# A minibinder for the helices and loops of an acyltransferase

An arginine stands among the leucines of a short helix in our target, a phospholipid/glycerol acyltransferase domain-containing protein from Actinomycetes. With its long hydrocarbon stem and charged tip, it offers two kinds of chemistry in one side chain.

Target sequence: MRRVHPVLDRIFRLAYRVTVLGQAQLPTSGPVILVANHSGVLDGPLVASLCPRVPHFLVKQELYAGLVGRLLTALGQIPVDRSTGDRRALAAAREVLDAGECVGVFPEGTRGAGEVESIQQGAAWLALQSGATVVPVACRGTRPAGRGAGALPRPRARILVAFGEPFVVRPGTRDDGRPLPGRERLRDATLQVHQRLRDHVAATPPR

The binder is a three-helix miniprotein of 70 residues.

Starting sequence: SLFDDMEKLGEDLVELIAESAKNPEKFEKLQAEWLAKFAAVQEKVKGSNADPVDVVEAFLKGVEKGLAKQ

Predicted starting complex, target first:
Amino acid sequence: MRRVHPVLDRIFRLAYRVTVLGQAQLPTSGPVILVANHSGVLDGPLVASLCPRVPHFLVKQELYAGLVGRLLTALGQIPVDRSTGDRRALAAAREVLDAGECVGVFPEGTRGAGEVESIQQGAAWLALQSGATVVPVACRGTRPAGRGAGALPRPRARILVAFGEPFVVRPGTRDDGRPLPGRERLRDATLQVHQRLRDHVAATPPR
Amino acid sequence: SLFDDMEKLGEDLVELIAESAKNPEKFEKLQAEWLAKFAAVQEKVKGSNADPVDVVEAFLKGVEKGLAKQ
């Protein structure tokens, strides 16, 4: 892990014109949840290599084959099996946070039928359960316009990774001051995370 | 060996990046050539019992070797 991080940083800076903002805002110790906008295939690797603390991202199980799978395993990333394992992946992420380490989460999904809505709910759940500081992250320049899904940026493209202001998710309350019930509490926490990420992305300069 | 192949793959990745930065018009061709090598090595990795850490270390050794040339 430690040796991989600086090598990836050097590769990205050779390949692209990388600007990193706000890394000093990241707490130097204790559990942190990074919540990043997801626009291109390099968002995860870029954040992992440029973050002062090595994050453990939740990554689709399908990617754990061959050389890519060996890399993900060596980097300590957390596999997610959507058919059986969202609960297992969140439990593993919780253990990482309980150890005082850093977890990364990308928003994804759809407005769904069911208990867990598609936006930031995993991150909000982790924040409520762990009390970890949440840091929004904006990535720009990682998805080239007019290119197919999975396209890499052109050589020397400008890329920006901006770490935003840390916050703690606070449990919401009813009008009478009483705590929100469980499902409403998760939904409220999810809105807090979404709003802070959206605000951070909107405030981040263009690349 | 598999580890020699991995090391060469890492070294060639750096060369691809460095040459593409100098000559962007070559990127498509150089990427295609590197991806063919990647695919061949990936098949060897799938058929092996090699420790994931050792595979990645060989690749990184190659990358570091390539970066030292820049």

No experiments lie behind what follows: both the structures and the effects on binding are computed predictions. Each variant makes one or more swaps in the parent sequence, meaning the best binder so far, and is compared with it.

## Along the binder's helices

What does S20N, in helix 1, do to the interaction?

Prediction: It loosens it. Asparagine is a larger polar group than serine, but neither version settles into a reliable position on the target, so contacts cannot explain the result.

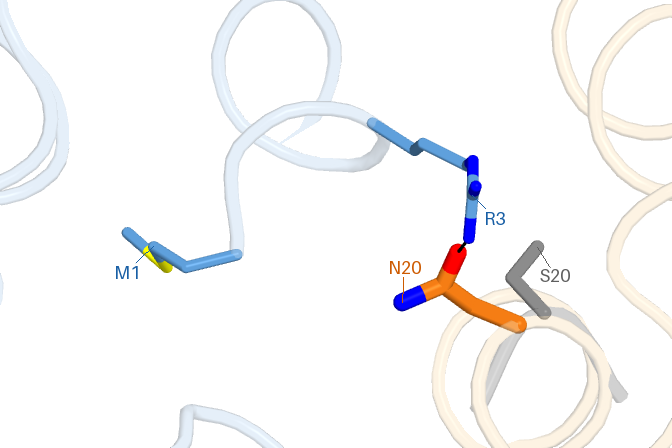
S20N near target Met1 and Arg3, with the old binder overlaid on the new pose, the old side chain gray, the new one orange and target residues blue. The close-ups each come from a single predicted structure, whose polar contacts are dashed; the text follows the consensus of the predictions, so the two can differ.

Do Q42M in helix 2 and V63Y in helix 3 impair binding?

Prediction: Yes, binding is impaired. An amide becomes nonpolar and a small branched side chain becomes aromatic. With the binder's placement still uncertain, neither swap can be singled out.

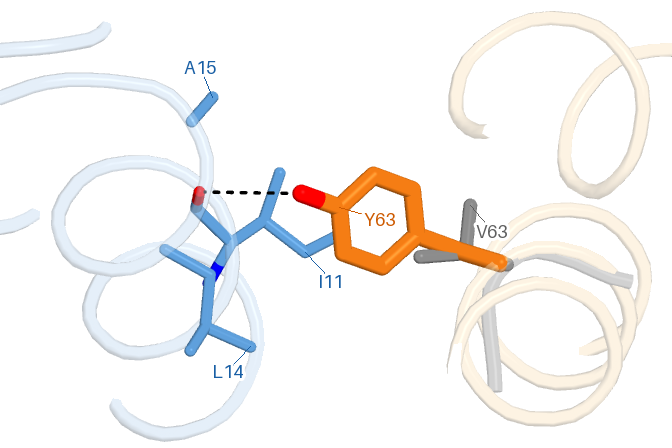
V63Y near target Ile11, Leu14 and Ala15, with the old binder overlaid on the new pose.

Are E57V and V63K, both in helix 3, bad news for binding?

Prediction: Yes, they are bad news. The helix loses a negative charge and gains a positive one, but there is no trustworthy model of the complex to show which matters.

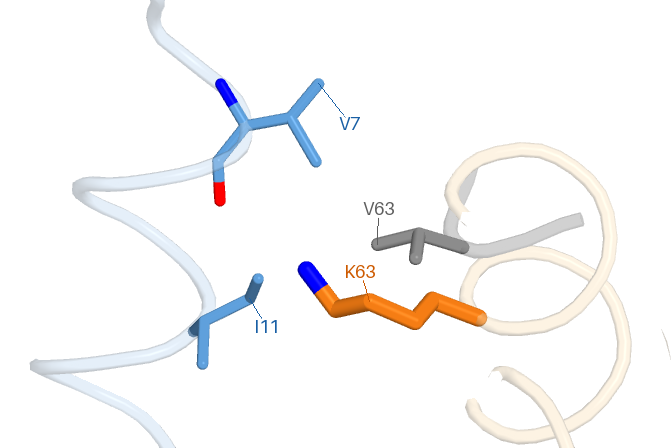
V63K beside target Val7 and Ile11.

Is L67H, near the end of binder helix 3, tolerated without loss of affinity?

Prediction: No, affinity is lost. A polar ring replaces a greasy side chain, though the docking remains too uncertain to supply a reason. The starting design stays as the parent sequence.

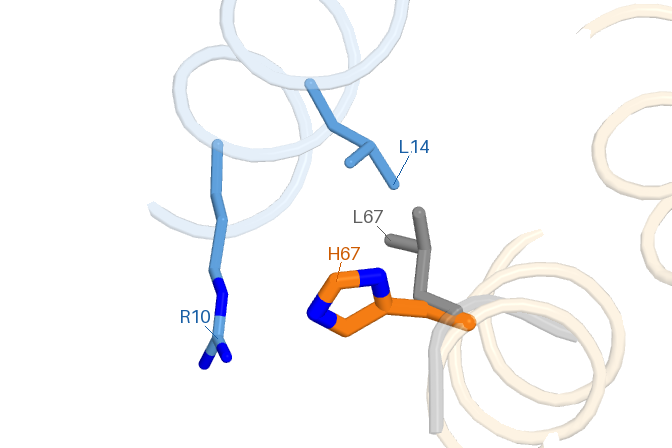
L67H near target Arg10 and Leu14, with the old binder overlaid on the new pose.

## Around the target's Leu67 and Arg70

What does Q42D, in helix 2, do to the interaction?

Prediction: It tightens it greatly. Where the Gln42 binder had no dependable placement, Asp42 hydrogen-bonds to the backbone of target Leu67. That leucine begins a helix, where exposed backbone NH groups probably welcome a short, negatively charged side chain. This variant becomes the parent sequence.

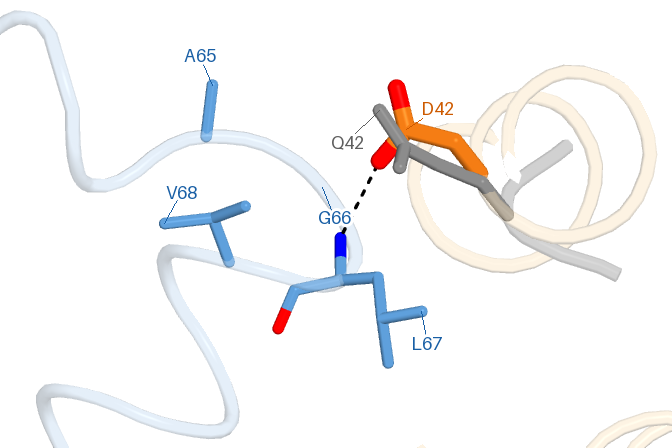
Q42D beside target Ala65, Gly66, Leu67 and Val68.

Does A50Q, in the loop between helices 2 and 3, impair binding?

Prediction: Yes, binding suffers. Either residue hydrogen-bonds to target Arg70 through its backbone, so glutamine's longer side chain adds no evident contact. Binder Val55 loses its packing against Arg70 while Val53 meets target Ala74, perhaps an unfavorable shift.

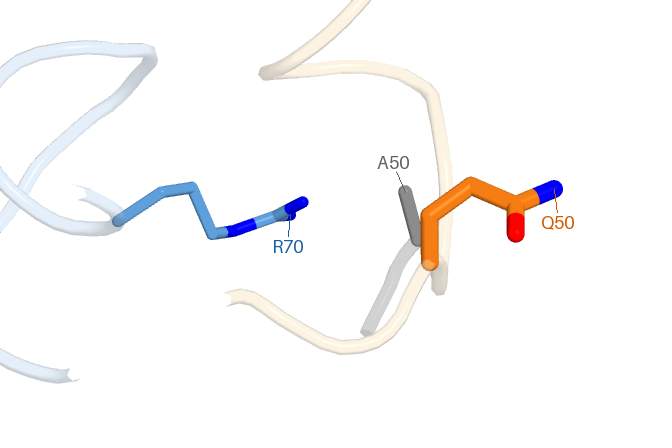
A50Q beside target Arg70.

## The hydrophobic face and its charged rim

Is V63L, in helix 3, bad news for binding?

Prediction: No, it is good news. Val63 rests against target Val7 and Ile11; Leu63 keeps Val7, while binder Leu67 takes up Ile11. A somewhat longer aliphatic side chain may seat the helix better on this greasy patch. The swap is carried forward.

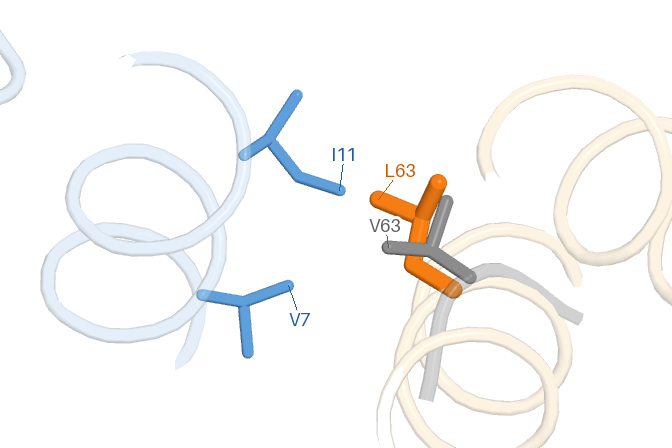
V63L beside target Val7 and Ile11.

Is V45L, in helix 2, tolerated without loss of affinity?

Prediction: No, a great deal of affinity is lost. Like valine, leucine touches target Gly66, Leu67 and Arg70, but its backbone hydrogen bond to Arg70 is gone, and binder Lys46 leaves Gly66. The extra bulk probably props the surfaces apart.

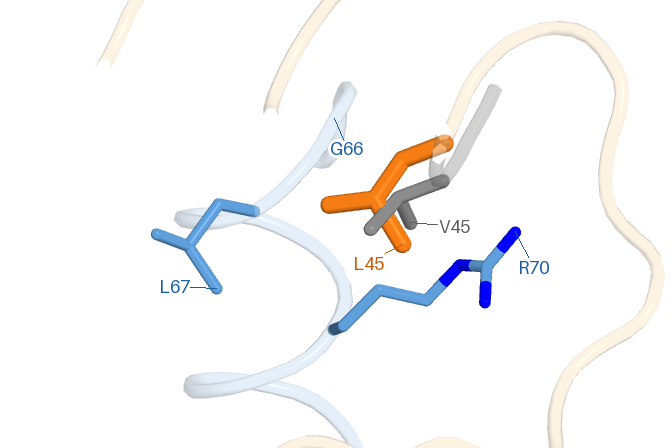
V45L beside target Gly66, Leu67 and Arg70.

What does E28D, early in helix 2, do to the interaction?

Prediction: Nothing notable; the interaction holds. Glu28 only grazes target Arg147, whereas Asp28 forms salt bridges with Arg147 and Arg154, and binder Phe27 also reaches Arg154. Such charge pairs may do little more than repay the cost of shedding water. The parent sequence keeps Glu28.

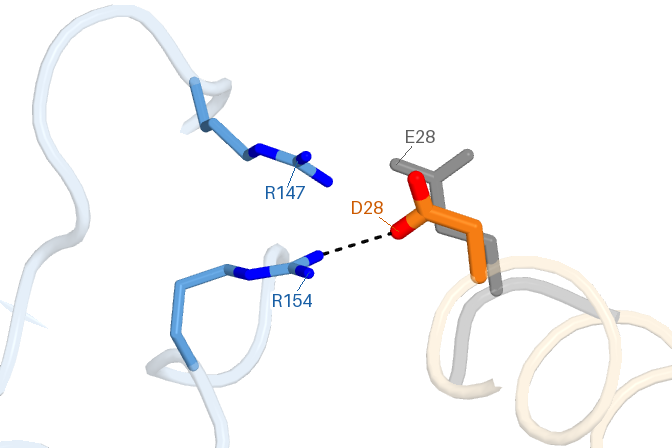
E28D beside target Arg147 and Arg154.

Do M6L and L16F, both in helix 1, impair binding?

Prediction: No, they improve it. Leu6 lies against target Leu67 as methionine did, and position 16 has no lasting target contact either way. Elsewhere, binder Pro24 gains a backbone hydrogen bond to target Arg154, Phe27 leans on that arginine, and binder Leu67 reaches target Val7. The bundle may have repacked, but the credit cannot be divided. Both swaps join the parent sequence.

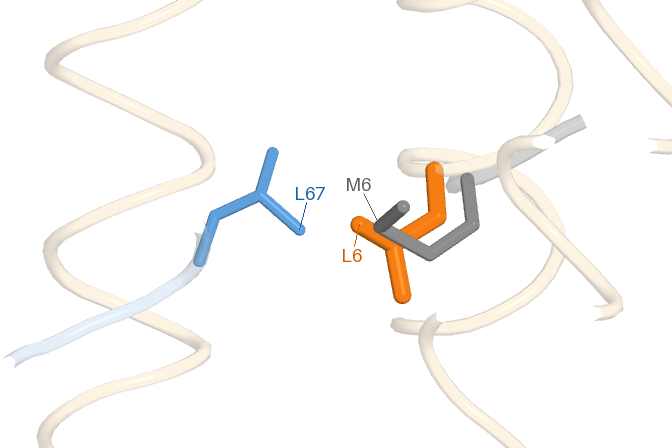
M6L beside target Leu67.

Is V45A, in helix 2, bad news for binding?

Prediction: No, it is neither good nor bad. Alanine gives up packing against target Gly66 and Arg70 but keeps the Leu67 contact and the backbone hydrogen bond to Arg70. Binder Val41 and Asp42 close in on target Leu67, while helix 3 sheds some contacts with target Val7, Arg10 and Ile11. Position 45 seems to tolerate shrinking far better than growing. Val45 stays.

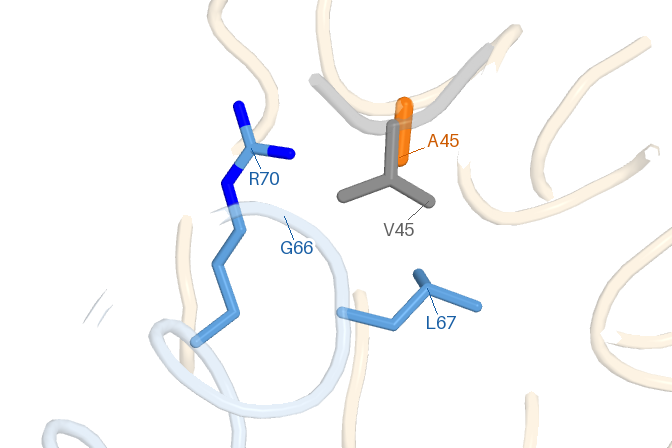
V45A beside target Gly66, Leu67 and Arg70.

Are E57W and L67Y, in helix 3, tolerated without loss of affinity?

Prediction: No, affinity drops. Trp57 packs against target Arg3 in place of glutamate's salt bridge, and binder Leu60 and Glu64 lose hold of that arginine. Tyr67 touches target Arg10 and Leu14, giving up leucine's contacts with Val7 and Ile11 and its backbone hydrogen bond to Arg10. Lost charge pairing, poorer fit or both could be responsible.

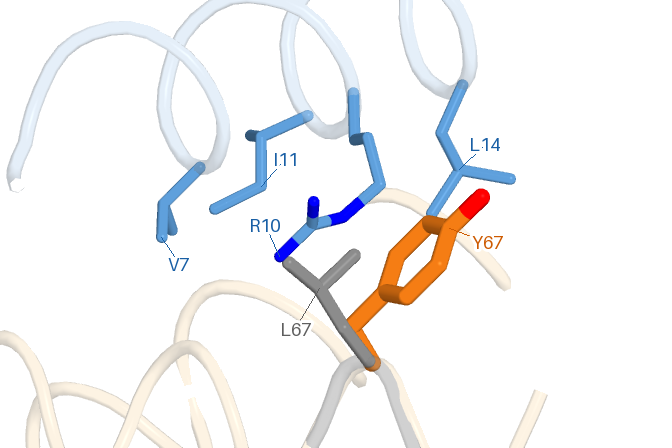
L67Y beside target Val7, Arg10, Ile11 and Leu14.

## The target's loops and neighboring helices

What do E28H and D42A, in helix 2, do to the interaction?

Prediction: They loosen it severely. In the current parent sequence, Glu28 forms a salt bridge with target Arg154; His28 finds no stable partner. Ala42 merely brushes target Leu67 and cannot make aspartate's hydrogen bond. Given the effect of Q42D, that bond is the likelier cause, though this variant does not separate the two.

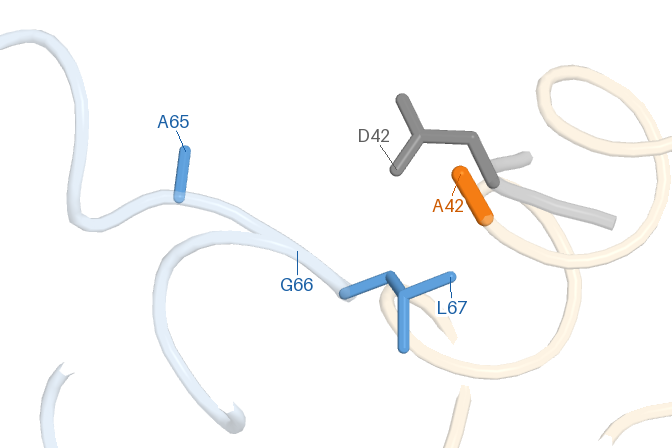
D42A beside target Ala65, Gly66 and Leu67.

Do I17V and S20A in helix 1, with Q31R in helix 2, impair binding?

Prediction: No, binding is left intact. Val17 still meets target Leu14 and Ala15, Ala20 still meets Pro155, and Arg31 skims Leu152 as glutamine did. Binder Ala18 gains contact with target Leu14, while Glu28 loses its bridge to Arg154, hinting that this bridge is dispensable. None of these swaps is kept.

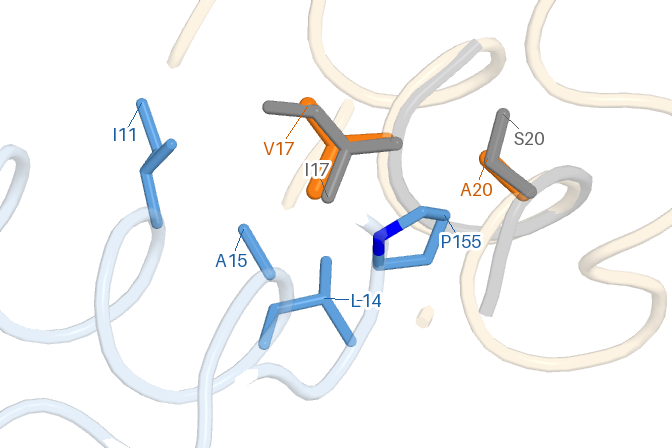
I17V and S20A beside target Ile11, Leu14, Ala15 and Pro155.

Are Q31Y in helix 2, S48D in the following loop and V56A in helix 3 bad news for binding?

Prediction: No, together they are good news. Tyr31 lies against target Leu152, which glutamine scarcely reached. Asp48 retains serine's backbone hydrogen bond to target Arg70, and Ala56 largely withdraws from valine's contacts with Leu71 and Ala74. The ring's packing could help, as could a negative charge near Arg70, but no swap is tested alone. All three enter the parent sequence.

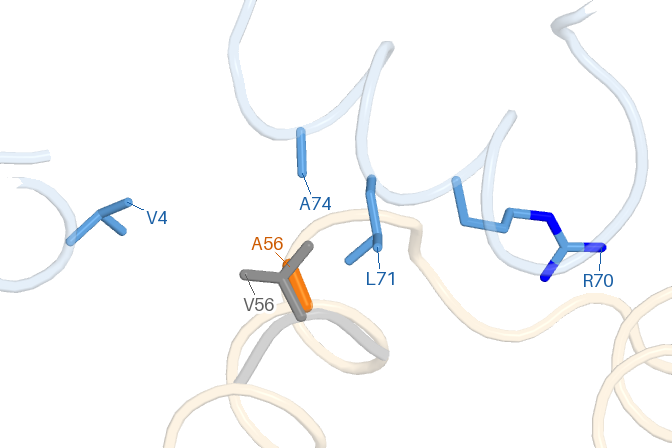
V56A beside target Val4, Arg70, Leu71 and Ala74.

Is D48T, in that same binder loop, tolerated without loss of affinity?

Prediction: Yes, with affinity about unchanged. Threonine makes the same backbone hydrogen bond to target Arg70, suggesting that aspartate's charge matters little here. Asp48 stays.

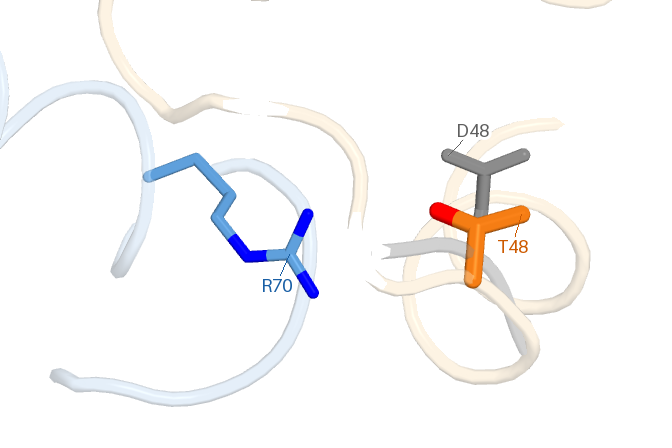
D48T beside target Arg70.

## The whole interface

The top-ranked design carries M6L, L16F, Q31Y, Q42D, S48D, V56A and V63L, and is predicted to bind far better than the start.

Final sequence: SLFDDLEKLGEDLVEFIAESAKNPEKFEKLYAEWLAKFAAVDEKVKGDNADPVDVAEAFLKGLEKGLAKQ

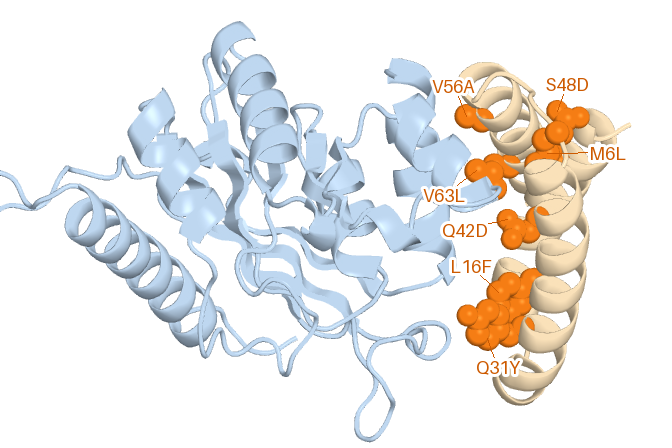
The final complex, with the target pale blue, the binder pale orange and side chains that differ from the start as orange spheres.

The predictions favor a close fit around the target helix that carries Leu67 and Arg70. Binder position 42 does best with aspartate, which bonds to the backbone at the start of that helix, and position 45 with a compact valine or alanine. The binder's backbone holds Arg70 at positions 45, 48 and 50. Aspartate and threonine serve equally at 48, while alanine is preferred to glutamine at 50.

The rest of the modelled interface is mostly hydrophobic. Leucines are favored at binder positions 63 and 67, covering target Val7 and Ile11. Binder Leu6, Phe38 and Phe59 meet the patch formed by target Leu67, Val68 and Leu71, and Ile17 meets target Leu14. Tyr31 lies against target Leu152, though its support comes only from a combined variant.

The predictions argue against extra bulk at 45 and histidine at 67. Less directly, because those swaps came in pairs, they discourage removing Asp42 or placing tyrosine or lysine at 63, tryptophan at 57 or tyrosine at 67. Extra salt bridges from position 28 bring no computed gain, so the priority is snug nonpolar packing that leaves the backbone hydrogen bonds intact.